Mutating a minibinder against cathepsin F

The target is a Rhabditida protein inferred by orthology to be cathepsin F, possibly just one domain of it: MTVQERVFIKNYSMLSTNEDIIADWIAANGPATFGMNVTKAMYSYRSGVFSPSKEDCEKHSLGSHALTFIGYGTENGQPFWLVKNSWGSQWGQNGFFKLQRGQNVCGLANTVVGPIIV

The starting minibinder is: MRKIVLVDPDVDVEALRERLRDRPDVEIVPIPADASPEEAFELERRLREEGDVFLVQASPDGKGFMIFGKAELR

Backbone model:
């Protein structure tokens, strides 16, 4: 039976923790949100594929931050996620950045969920 | 628990308020367009200590809104 209280704003299920499965889902369905540990270097990101070290993510984490996978690709052999941030259009590449894909960088695959569209 | 929609600076907040007028239980908190990255992140962190936070962004076609939240909120 339908759970009425959960229909309006809630996201109901996490997607896979496998980045290849997540990428397939995004190609078929559209954007999904995720969380990752933020490092200080992210504040000054300007271009290229952001590839924070495991050490930075673990020892220099500023906390978890919600972000949105928009797409994915490969740049010079480097797999990446195209990600929309919420820090305004003057940050990064018009508010977007490329994030290393395939290594669960800073926990990015741990909490992926699809949206509710309204 | 408080239900908070944290609104991306790109979103038309007044259109969102109208869309959600039937949900007075939902608090709408826009990220200020002039916030630094540090200020925006600190707002997000503070709100997550206060309630269930849902990120709102404009849909890809620009005609609606995408709302994202935690799957494990009870």
């Amino acid at each position: 039976m339908t759970v009425q209280e959960r229909v309006f704003i809630k996201n109901y299920s996490m997607l896979s923790t496998n980045e290849d499965i997540i990428a397939d889902w995004i190609a078929a369905n559209g954007p999904a949100t995720f969380g990752m540990n933020v490092t200080k270097a992210m504040y000054s990101y300007r271009s290229g594929v952001f590839s924070p070290s495991k050490e930075d993510c673990e020892k220099h984490s500023l906390g978890s931050h919600a972000l949105t996978f928009i797409g994915y690709g490969t740049e010079n052999g480097q797999p990446f996620w195209l990600v929309k941030n919420s820090w305004g259009s003057q940050w990064g590449q018009n508010g977007f950045f490329k994030l290393q894909r395939g290594q669960n960088v800073c926990g990015l695959a741990n909490t992926v969920v699809g949206p509710i569209i309204v | 628990m408080r239900k908070i929609v944290l609104v991306d600076p790109d979103v038309d907040v007044e259109a969102l308020r109208e869309r959600l007028r039937d949900r007075p239980d939902v608090e709408i908190v826009p990220i200020p367009a002039d916030a630094s990255p540090e200020e925006a992140f600190e707002l997000e962190r503070r709100l997550r200590e206060e309630g269930d936070v849902f990120l709102v962004q404009a849909s890809p076609d620009g005609k609606g809104f995408m709302i994202f939240g935690k799957a494990e909120l009870r």

All structures and binding effects here are computed predictions, not measurements.

1. The first design mutates the binder with p.Pro9Tyr, p.Glu44Phe and p.Leu55Phe. Pro9 rests on target Ser86, Leu55 on target Ala66, and Glu44 hydrogen-bonds to target His65 and the Ala66 backbone. The combination is predicted to be severely damaging, so the start remains the working design. No reliable bound arrangement emerges. Three aromatic rings may overcrowd this patch, but the blame cannot be divided among them.

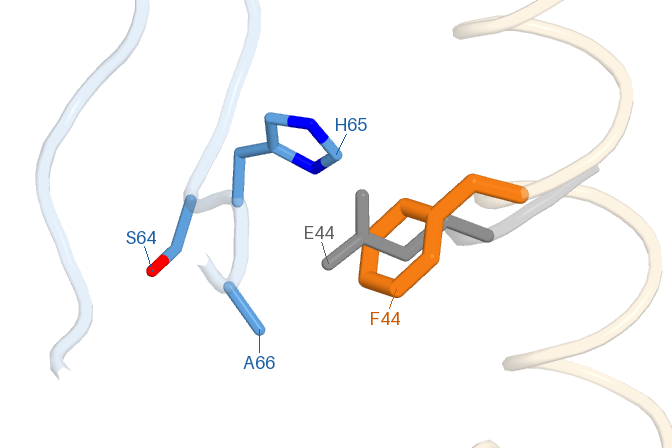
Binder p.Glu44Phe near target Ser64, His65 and Ala66, with the old side chain gray, the new one orange and target residues blue. Only one of the repeated predictions is pictured each time, with dashes for its possible hydrogen bonds; the text counts only contacts that most of the models share.

2. The mutation p.Gly64Ser changes a loop glycine that grazes target Val118. The modelled interface improves, and this becomes the working design. Ser64 only brushes target Ile117 and Val118, while binder Pro9 gains target Gly88 and packing on target Ile9 is lost. These contacts hardly explain the gain; serine may make the loop less flexible.

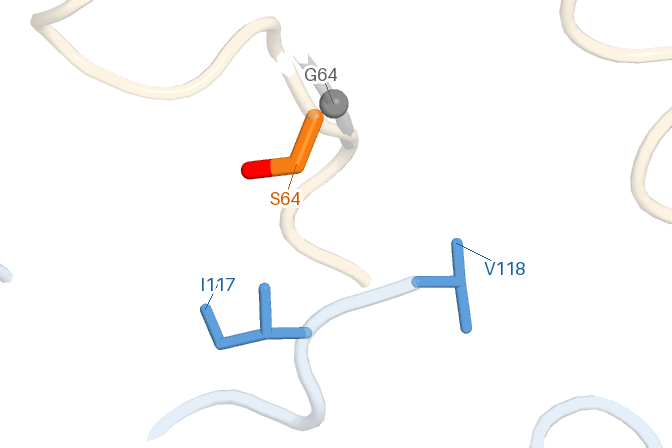
Binder p.Gly64Ser beside target Ile117 and Val118.

3. This design combines p.Phe54Gln, p.Ser59Thr and p.Glu72Tyr. Phe54, on strand 3, lies against target Phe8. In the loops, Ser59 has no lasting partner and Glu72 skims target Ile9 to Asn11. The set is expected to help greatly, and all three mutations join the working design. Gln54 keeps Phe8 and adds a hydrogen bond to target Tyr12, Thr59 meets target Ile117, and Tyr72 settles on target Ser64, His65 and Ala66. Any of these contacts could contribute.

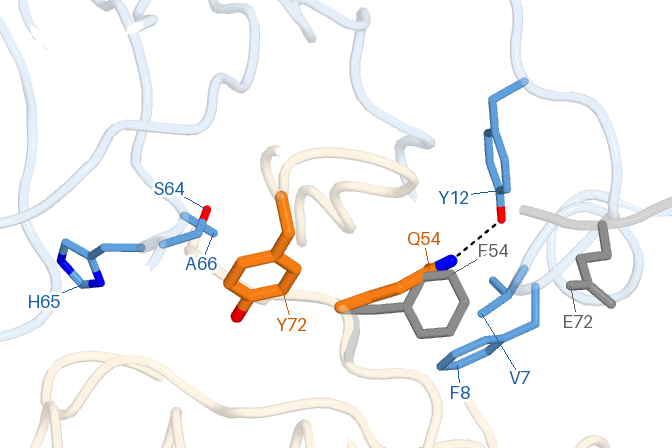
Binder p.Glu72Tyr and p.Phe54Gln, with the old binder overlaid on the new pose, near target Phe8, Tyr12 and Ser64 to Ala66.

4. In helix 2, p.Phe41Trp enlarges a ring nestled among target Val38, Tyr43, Leu62 to His65 and Trp87. The modelled interface deteriorates sharply, so Phe41 stays. Tryptophan touches the same residues, but binder Arg19, Arg23 and Arg45 each lose a hydrogen bond to the target. The larger ring probably fits only by nudging the rest of the binder out of place.

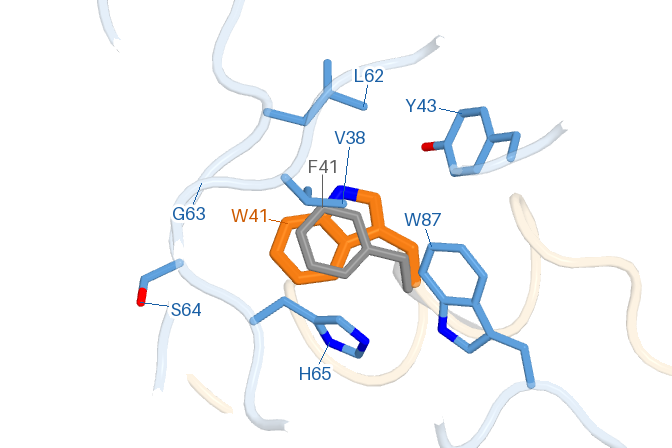
Binder p.Phe41Trp among target Val38, Tyr43, His65 and Trp87.

5. With p.Gln54Leu, a hydrocarbon replaces the side chain that touches target Phe8 and bonds to Tyr12. This is expected to hurt badly and is dropped. Leu54 has no steady partner, the binder shifts, and its Lys3 and Val5 leave Phe8. Leucine's side chain cannot hydrogen-bond, which likely costs an anchor on Tyr12.

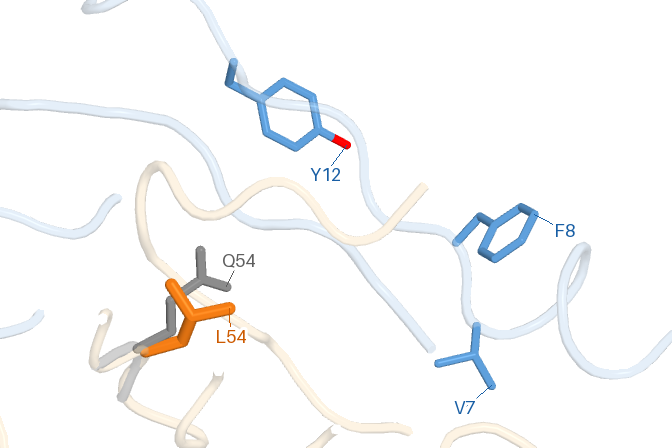
Binder p.Gln54Leu near target Val7, Phe8 and Tyr12.

6. On strand 1, p.Ile4Val trims one carbon from a residue in only faint contact with target Phe8. It is predicted to be damaging, and Ile4 is retained. Valine makes the same faint contact, so the interface offers no explanation. Poorer packing within the binder is one possibility.

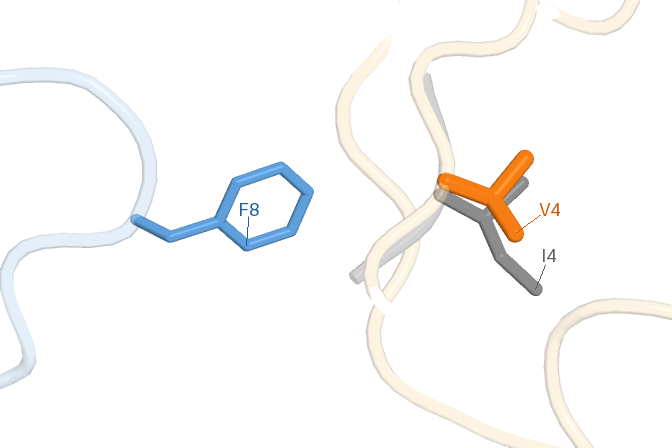
Binder p.Ile4Val beside target Phe8.

7. Here p.Ile4Val comes with p.Phe41Thr and p.Asp52Glu. Ile4 grazes target Phe8, Asp52 on strand 3 leans on it, and Phe41 fills the pocket by target Tyr43 and Trp87. The modelled interface deteriorates greatly, and none is kept. Val4 and Glu52 preserve their contacts, but Thr41 trades all its packing for a hydrogen bond to Tyr43. Binder Pro37 and Ala40 also lose target Trp91 and Trp87, respectively. The emptied pocket is the likeliest cause, though p.Ile4Val carries its own cost.

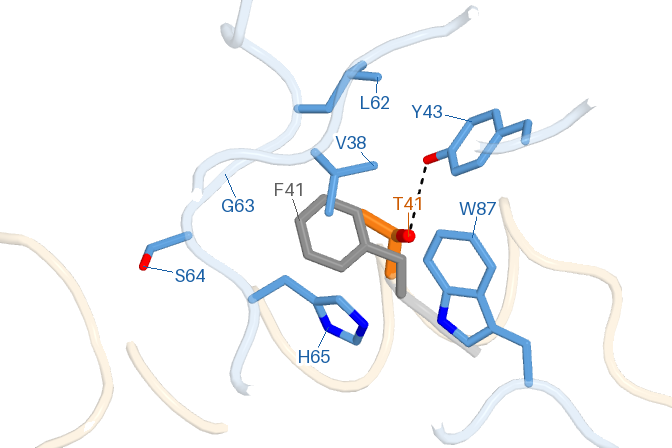
Binder p.Phe41Thr among target Val38, Tyr43, Leu62 and Trp87.

8. The mutations are p.Glu44Lys, p.Ile67Tyr and p.Phe68Leu. Glu44 bonds to target His65 and Ala66. On strand 4, Ile67 touches target Val7 and Val118 and pairs with the Ile116 backbone, while Phe68 covers target Thr33, Thr68 and Pro115. Together they are expected to hurt severely and are discarded. The binder cannot be placed with any certainty. Reversing the charge at position 44 is a plausible cause, as is extra bulk at 67.

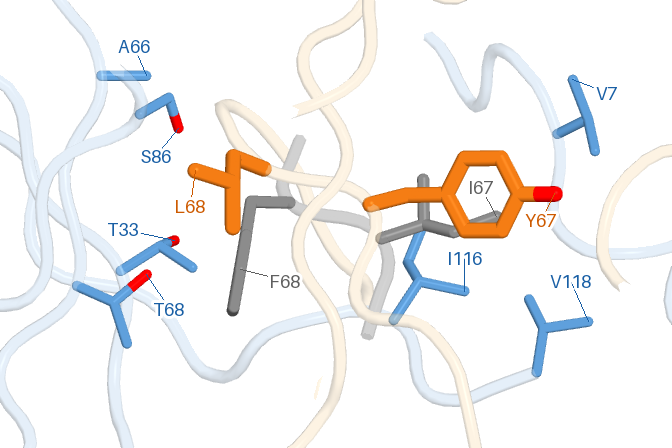
Binder p.Ile67Tyr and p.Phe68Leu near target Val7, Thr33, Thr68, Ile116 and Val118.

9. This design carries p.Glu44Gln, p.Arg48His and p.Tyr72Asn, all facing target Ser64 to Ala66. Glu44 hydrogen-bonds there, Arg48 skims Ser64, and Tyr72 lies across the stretch. The trio is predicted to be highly damaging, and the working design stands. Gln44 keeps only the His65 bond, His48 has no regular contact, and Asn72 just reaches target Ala66 and Thr111. Losing both the ring and the bond to the Ala66 backbone probably loosens this patch.

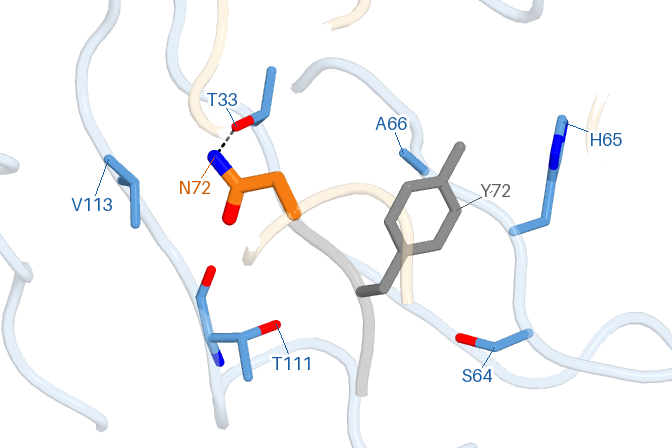
Binder p.Tyr72Asn near target Ser64, His65, Ala66 and Thr111.

10. Next come p.Ile67Thr, p.Phe68Leu and p.Tyr72Phe. Ile67 contacts target Val7, Ile116 and Val118; Phe68, target Thr33, Thr68 and Pro115; and Tyr72, target Ser64 to Ala66. The set is predicted to be tolerated, but with no clear gain it is not adopted. The binder shifts, and Phe72 has no stable partner. Thr67 keeps the backbone pairing with Ile116 and adds a hydrogen bond to it, while Leu68 sits on target Thr33, Ala66 and Leu67. The new contacts may offset the lost ones.

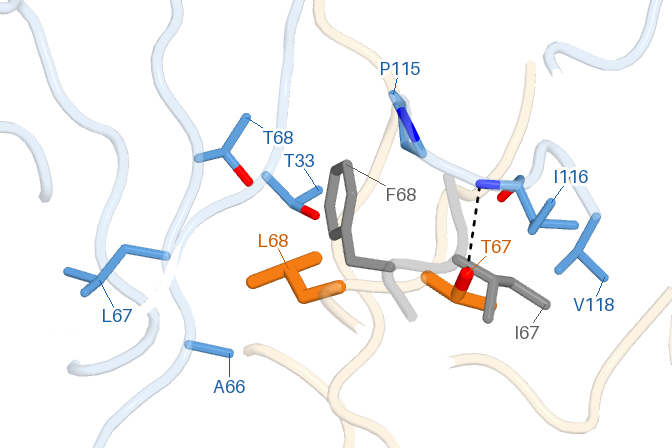
Binder p.Phe68Leu and p.Ile67Thr near target Thr33, Leu67, Pro115 and Ile116.

11. The mutation p.Gln54Phe restores the starting residue where glutamine contacts target Phe8 and Tyr12. The modelled interface deteriorates steeply, so Gln54 stays. Phenylalanine still meets Phe8 but lacks the Tyr12 bond, and binder Asp52 loses Phe8. This lone reversion suggests that Gln54 accounts for a real share of the gain in design 3.

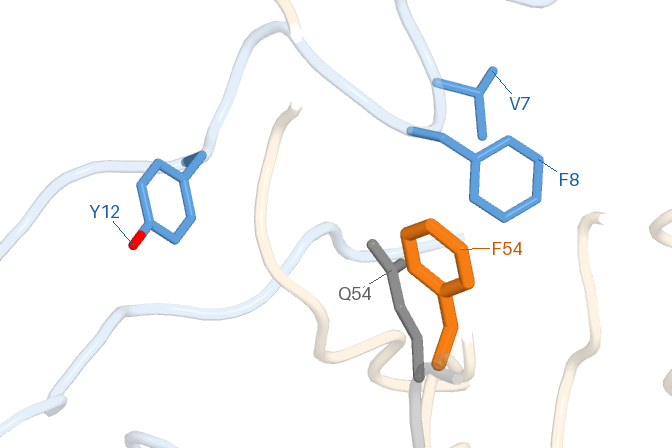
Binder p.Gln54Phe near target Val7, Phe8 and Tyr12.

12. In helix 2, p.Glu44Asp shortens the acid that bonds to target His65 and the Ala66 backbone. It is expected to hurt a great deal and is rejected. Asp44 loses both bonds and scarcely reaches His65, and binder Phe41 loses target Ser64. Since the charge is unchanged, reach appears to be what is missing.

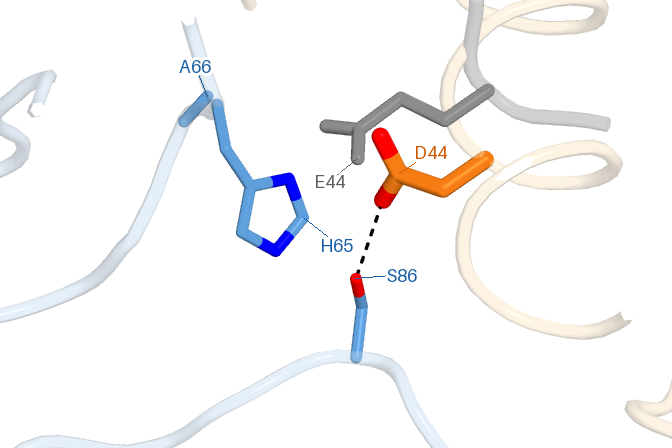
Binder p.Glu44Asp near target His65, Ala66 and Ser86.

13. On strand 3, p.Leu55Ile reshapes the side chain resting on target Ala66. The modelled interface deteriorates, and Leu55 remains. Ile55 only grazes Ala66, although binder Arg48 gains a bond to the target Ser64 backbone. Branching closer to the main chain probably leaves isoleucine less able to cover the small alanine.

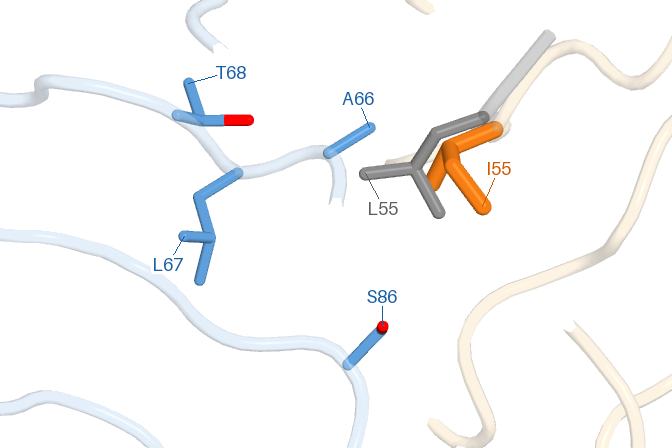
Binder p.Leu55Ile near target Ala66, Leu67, Thr68 and Ser86.

14. This design joins p.Arg23Lys, p.Phe41Tyr and p.Met66Val. Loop residue Arg23 bonds to the backbone of target Gln4 and Val7, Phe41 occupies its pocket, and Met66 spans target Pro31, Pro115 and Ile117. The combination is predicted to be damaging and is set aside. Lys23 makes no lasting contact, and Val66 keeps only Pro115. Tyr41 bonds to the backbone of target Leu62 to Ser64 but leaves Tyr43. Its new bonds apparently do not repay the losses.

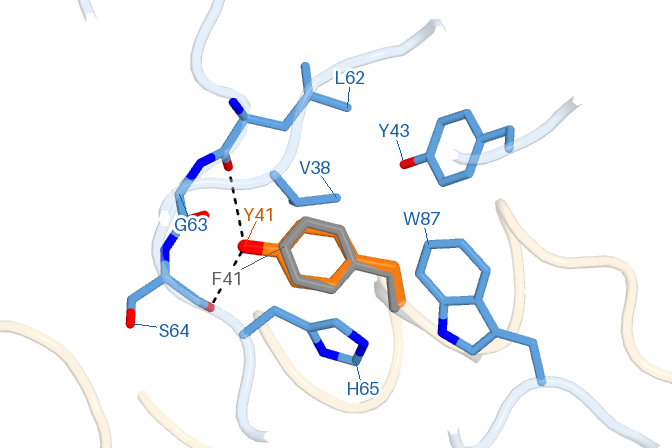
Binder p.Phe41Tyr among target Tyr43, Leu62, Gly63 and Ser64.

15. With p.Gln54Asn, the amide side chain contacting target Phe8 and Tyr12 becomes one carbon shorter. This is expected to hurt heavily, so the working design is unchanged. Asn54 holds neither partner, and the binder shifts. Taken with leucine and phenylalanine, this suggests that the position needs both a hydrogen-bonding group and glutamine's length.

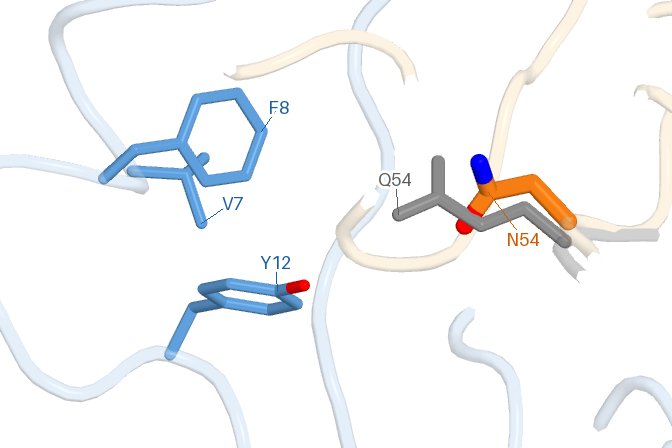
Binder p.Gln54Asn near target Val7, Phe8 and Tyr12.

16. The mutation p.Ile67Asp puts a charge where isoleucine touches target Val7 and Val118 and pairs with the Ile116 backbone. It is predicted to be damaging and is not kept. Asp67 instead meets target Arg6 and bonds to the Val7 and Phe8 backbone, while binder Asp8 loses its salt bridge to target Lys84. The polar contacts seem an incomplete substitute for strand pairing and hydrophobic packing.

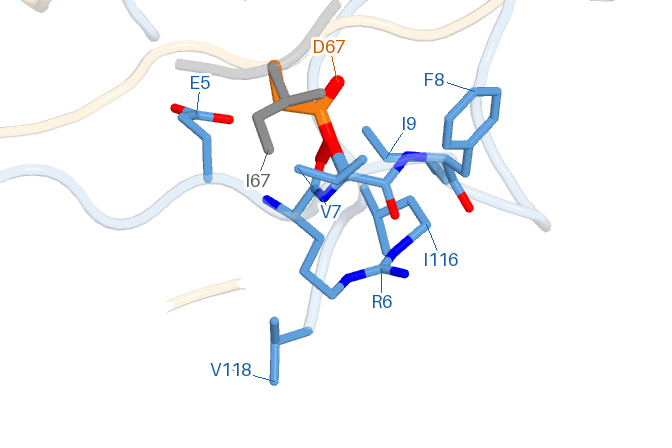
Binder p.Ile67Asp near target Arg6, Val7, Phe8, Ile116 and Val118.

17. Here the mutations are p.Arg23Thr, p.Phe41Asn and p.Leu73Ile. Arg23 bonds to target Gln4 and Val7, and Phe41 fills its pocket. Loop residue Leu73 lies on target Gly35 to Asn37 and Gly107, its backbone bonded to target Ser64. The modelled interface deteriorates badly, and all three are dropped. Thr23 merely touches Gln4, and Ile73 keeps only Gly35 and Met36. Asn41 bonds to target Tyr43 and Leu62 but leaves Gly63 to His65 and Trp87. Lost packing at positions 41 and 73 probably contributes.

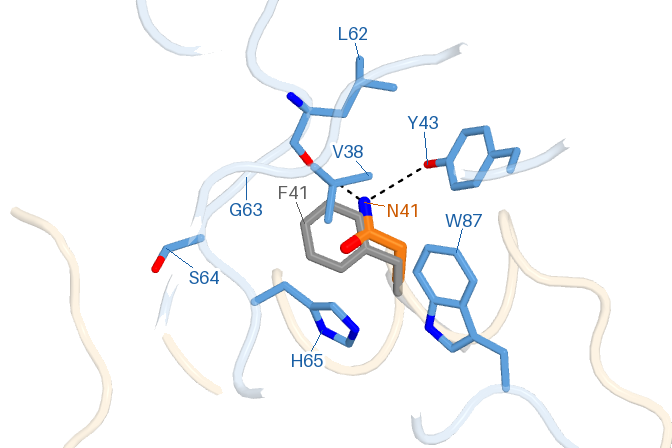
Binder p.Phe41Asn among target Val38, Tyr43, Leu62 and Trp87.

18. This design combines p.Leu20Gln, p.Phe41Tyr and p.Phe65Tyr. Leu20 in helix 1 brushes target Gln4 and Val7, Phe41 sits in its pocket, and Phe65 on strand 4 both touches target Val118 and pairs with its backbone. The set is predicted to be very damaging and is discarded. Gln20 meets Val7, Tyr41 bonds to the target Leu62 to Ser64 backbone but leaves Val38 and Tyr43, and Tyr65 disengages. Since p.Phe41Tyr also appears in the milder design 14, the lost strand pairing may explain the larger drop.

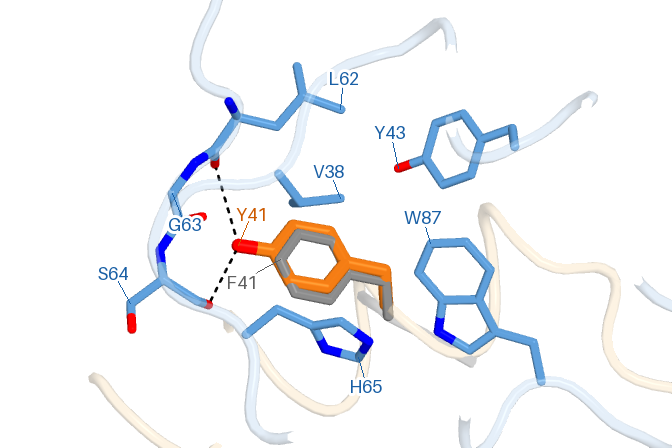
Binder p.Phe41Tyr among target Val38, Tyr43, Ser64 and Trp87.

The best overall is design 3, which carries p.Phe54Gln, p.Ser59Thr, p.Gly64Ser and p.Glu72Tyr and has a far better modelled interface than the start: MRKIVLVDPDVDVEALRERLRDRPDVEIVPIPADASPEEAFELERRLREEGDVQLVQATPDGKSFMIFGKAYLR

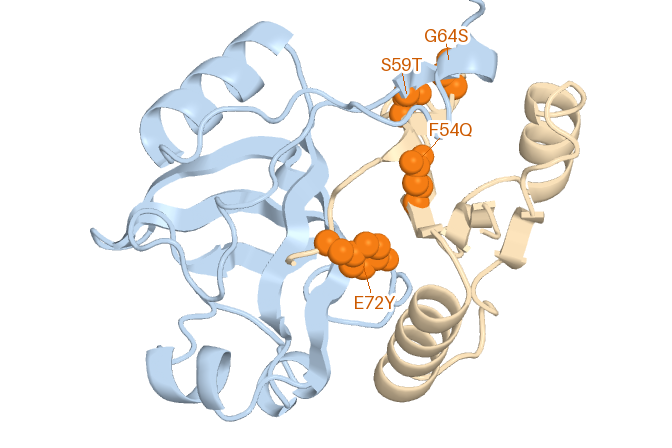
The whole final complex, with the target pale blue, the binder pale orange and side chains that differ from the start as orange spheres.

The predictions favor three binder side chains most clearly, each supported by single mutations. Phe41 fills the pocket lined by target Val38, Tyr43, Leu62 to His65 and Trp87. Glu44 reaches target His65 and the Ala66 backbone, and Gln54 lies on target Phe8 while bonding to Tyr12. Single mutations also favor binder Leu55 against target Ala66 and, for less obvious reasons, binder Ile4 and Ser64.

The favored design also pairs the backbones of binder Phe65 and Ile67 with target Val118 and Ile116, and holds target Lys84 with binder Asp8 and Asp10. Binder Met66, Phe68, Tyr72 and Leu73 add bulky hydrophobic or aromatic packing, though their separate contributions are untested and one joint replacement of positions 67, 68 and 72 is tolerated.

On the binder, the predictions argue against tryptophan at 41, shorter side chains at 44 or 54, a hydrophobic residue at 54 and aspartate at 67. Threonine, asparagine and tyrosine at 41 also fare poorly, although always alongside other mutations, which suggests that this pocket values a snug nonpolar ring over extra hydrogen bonds.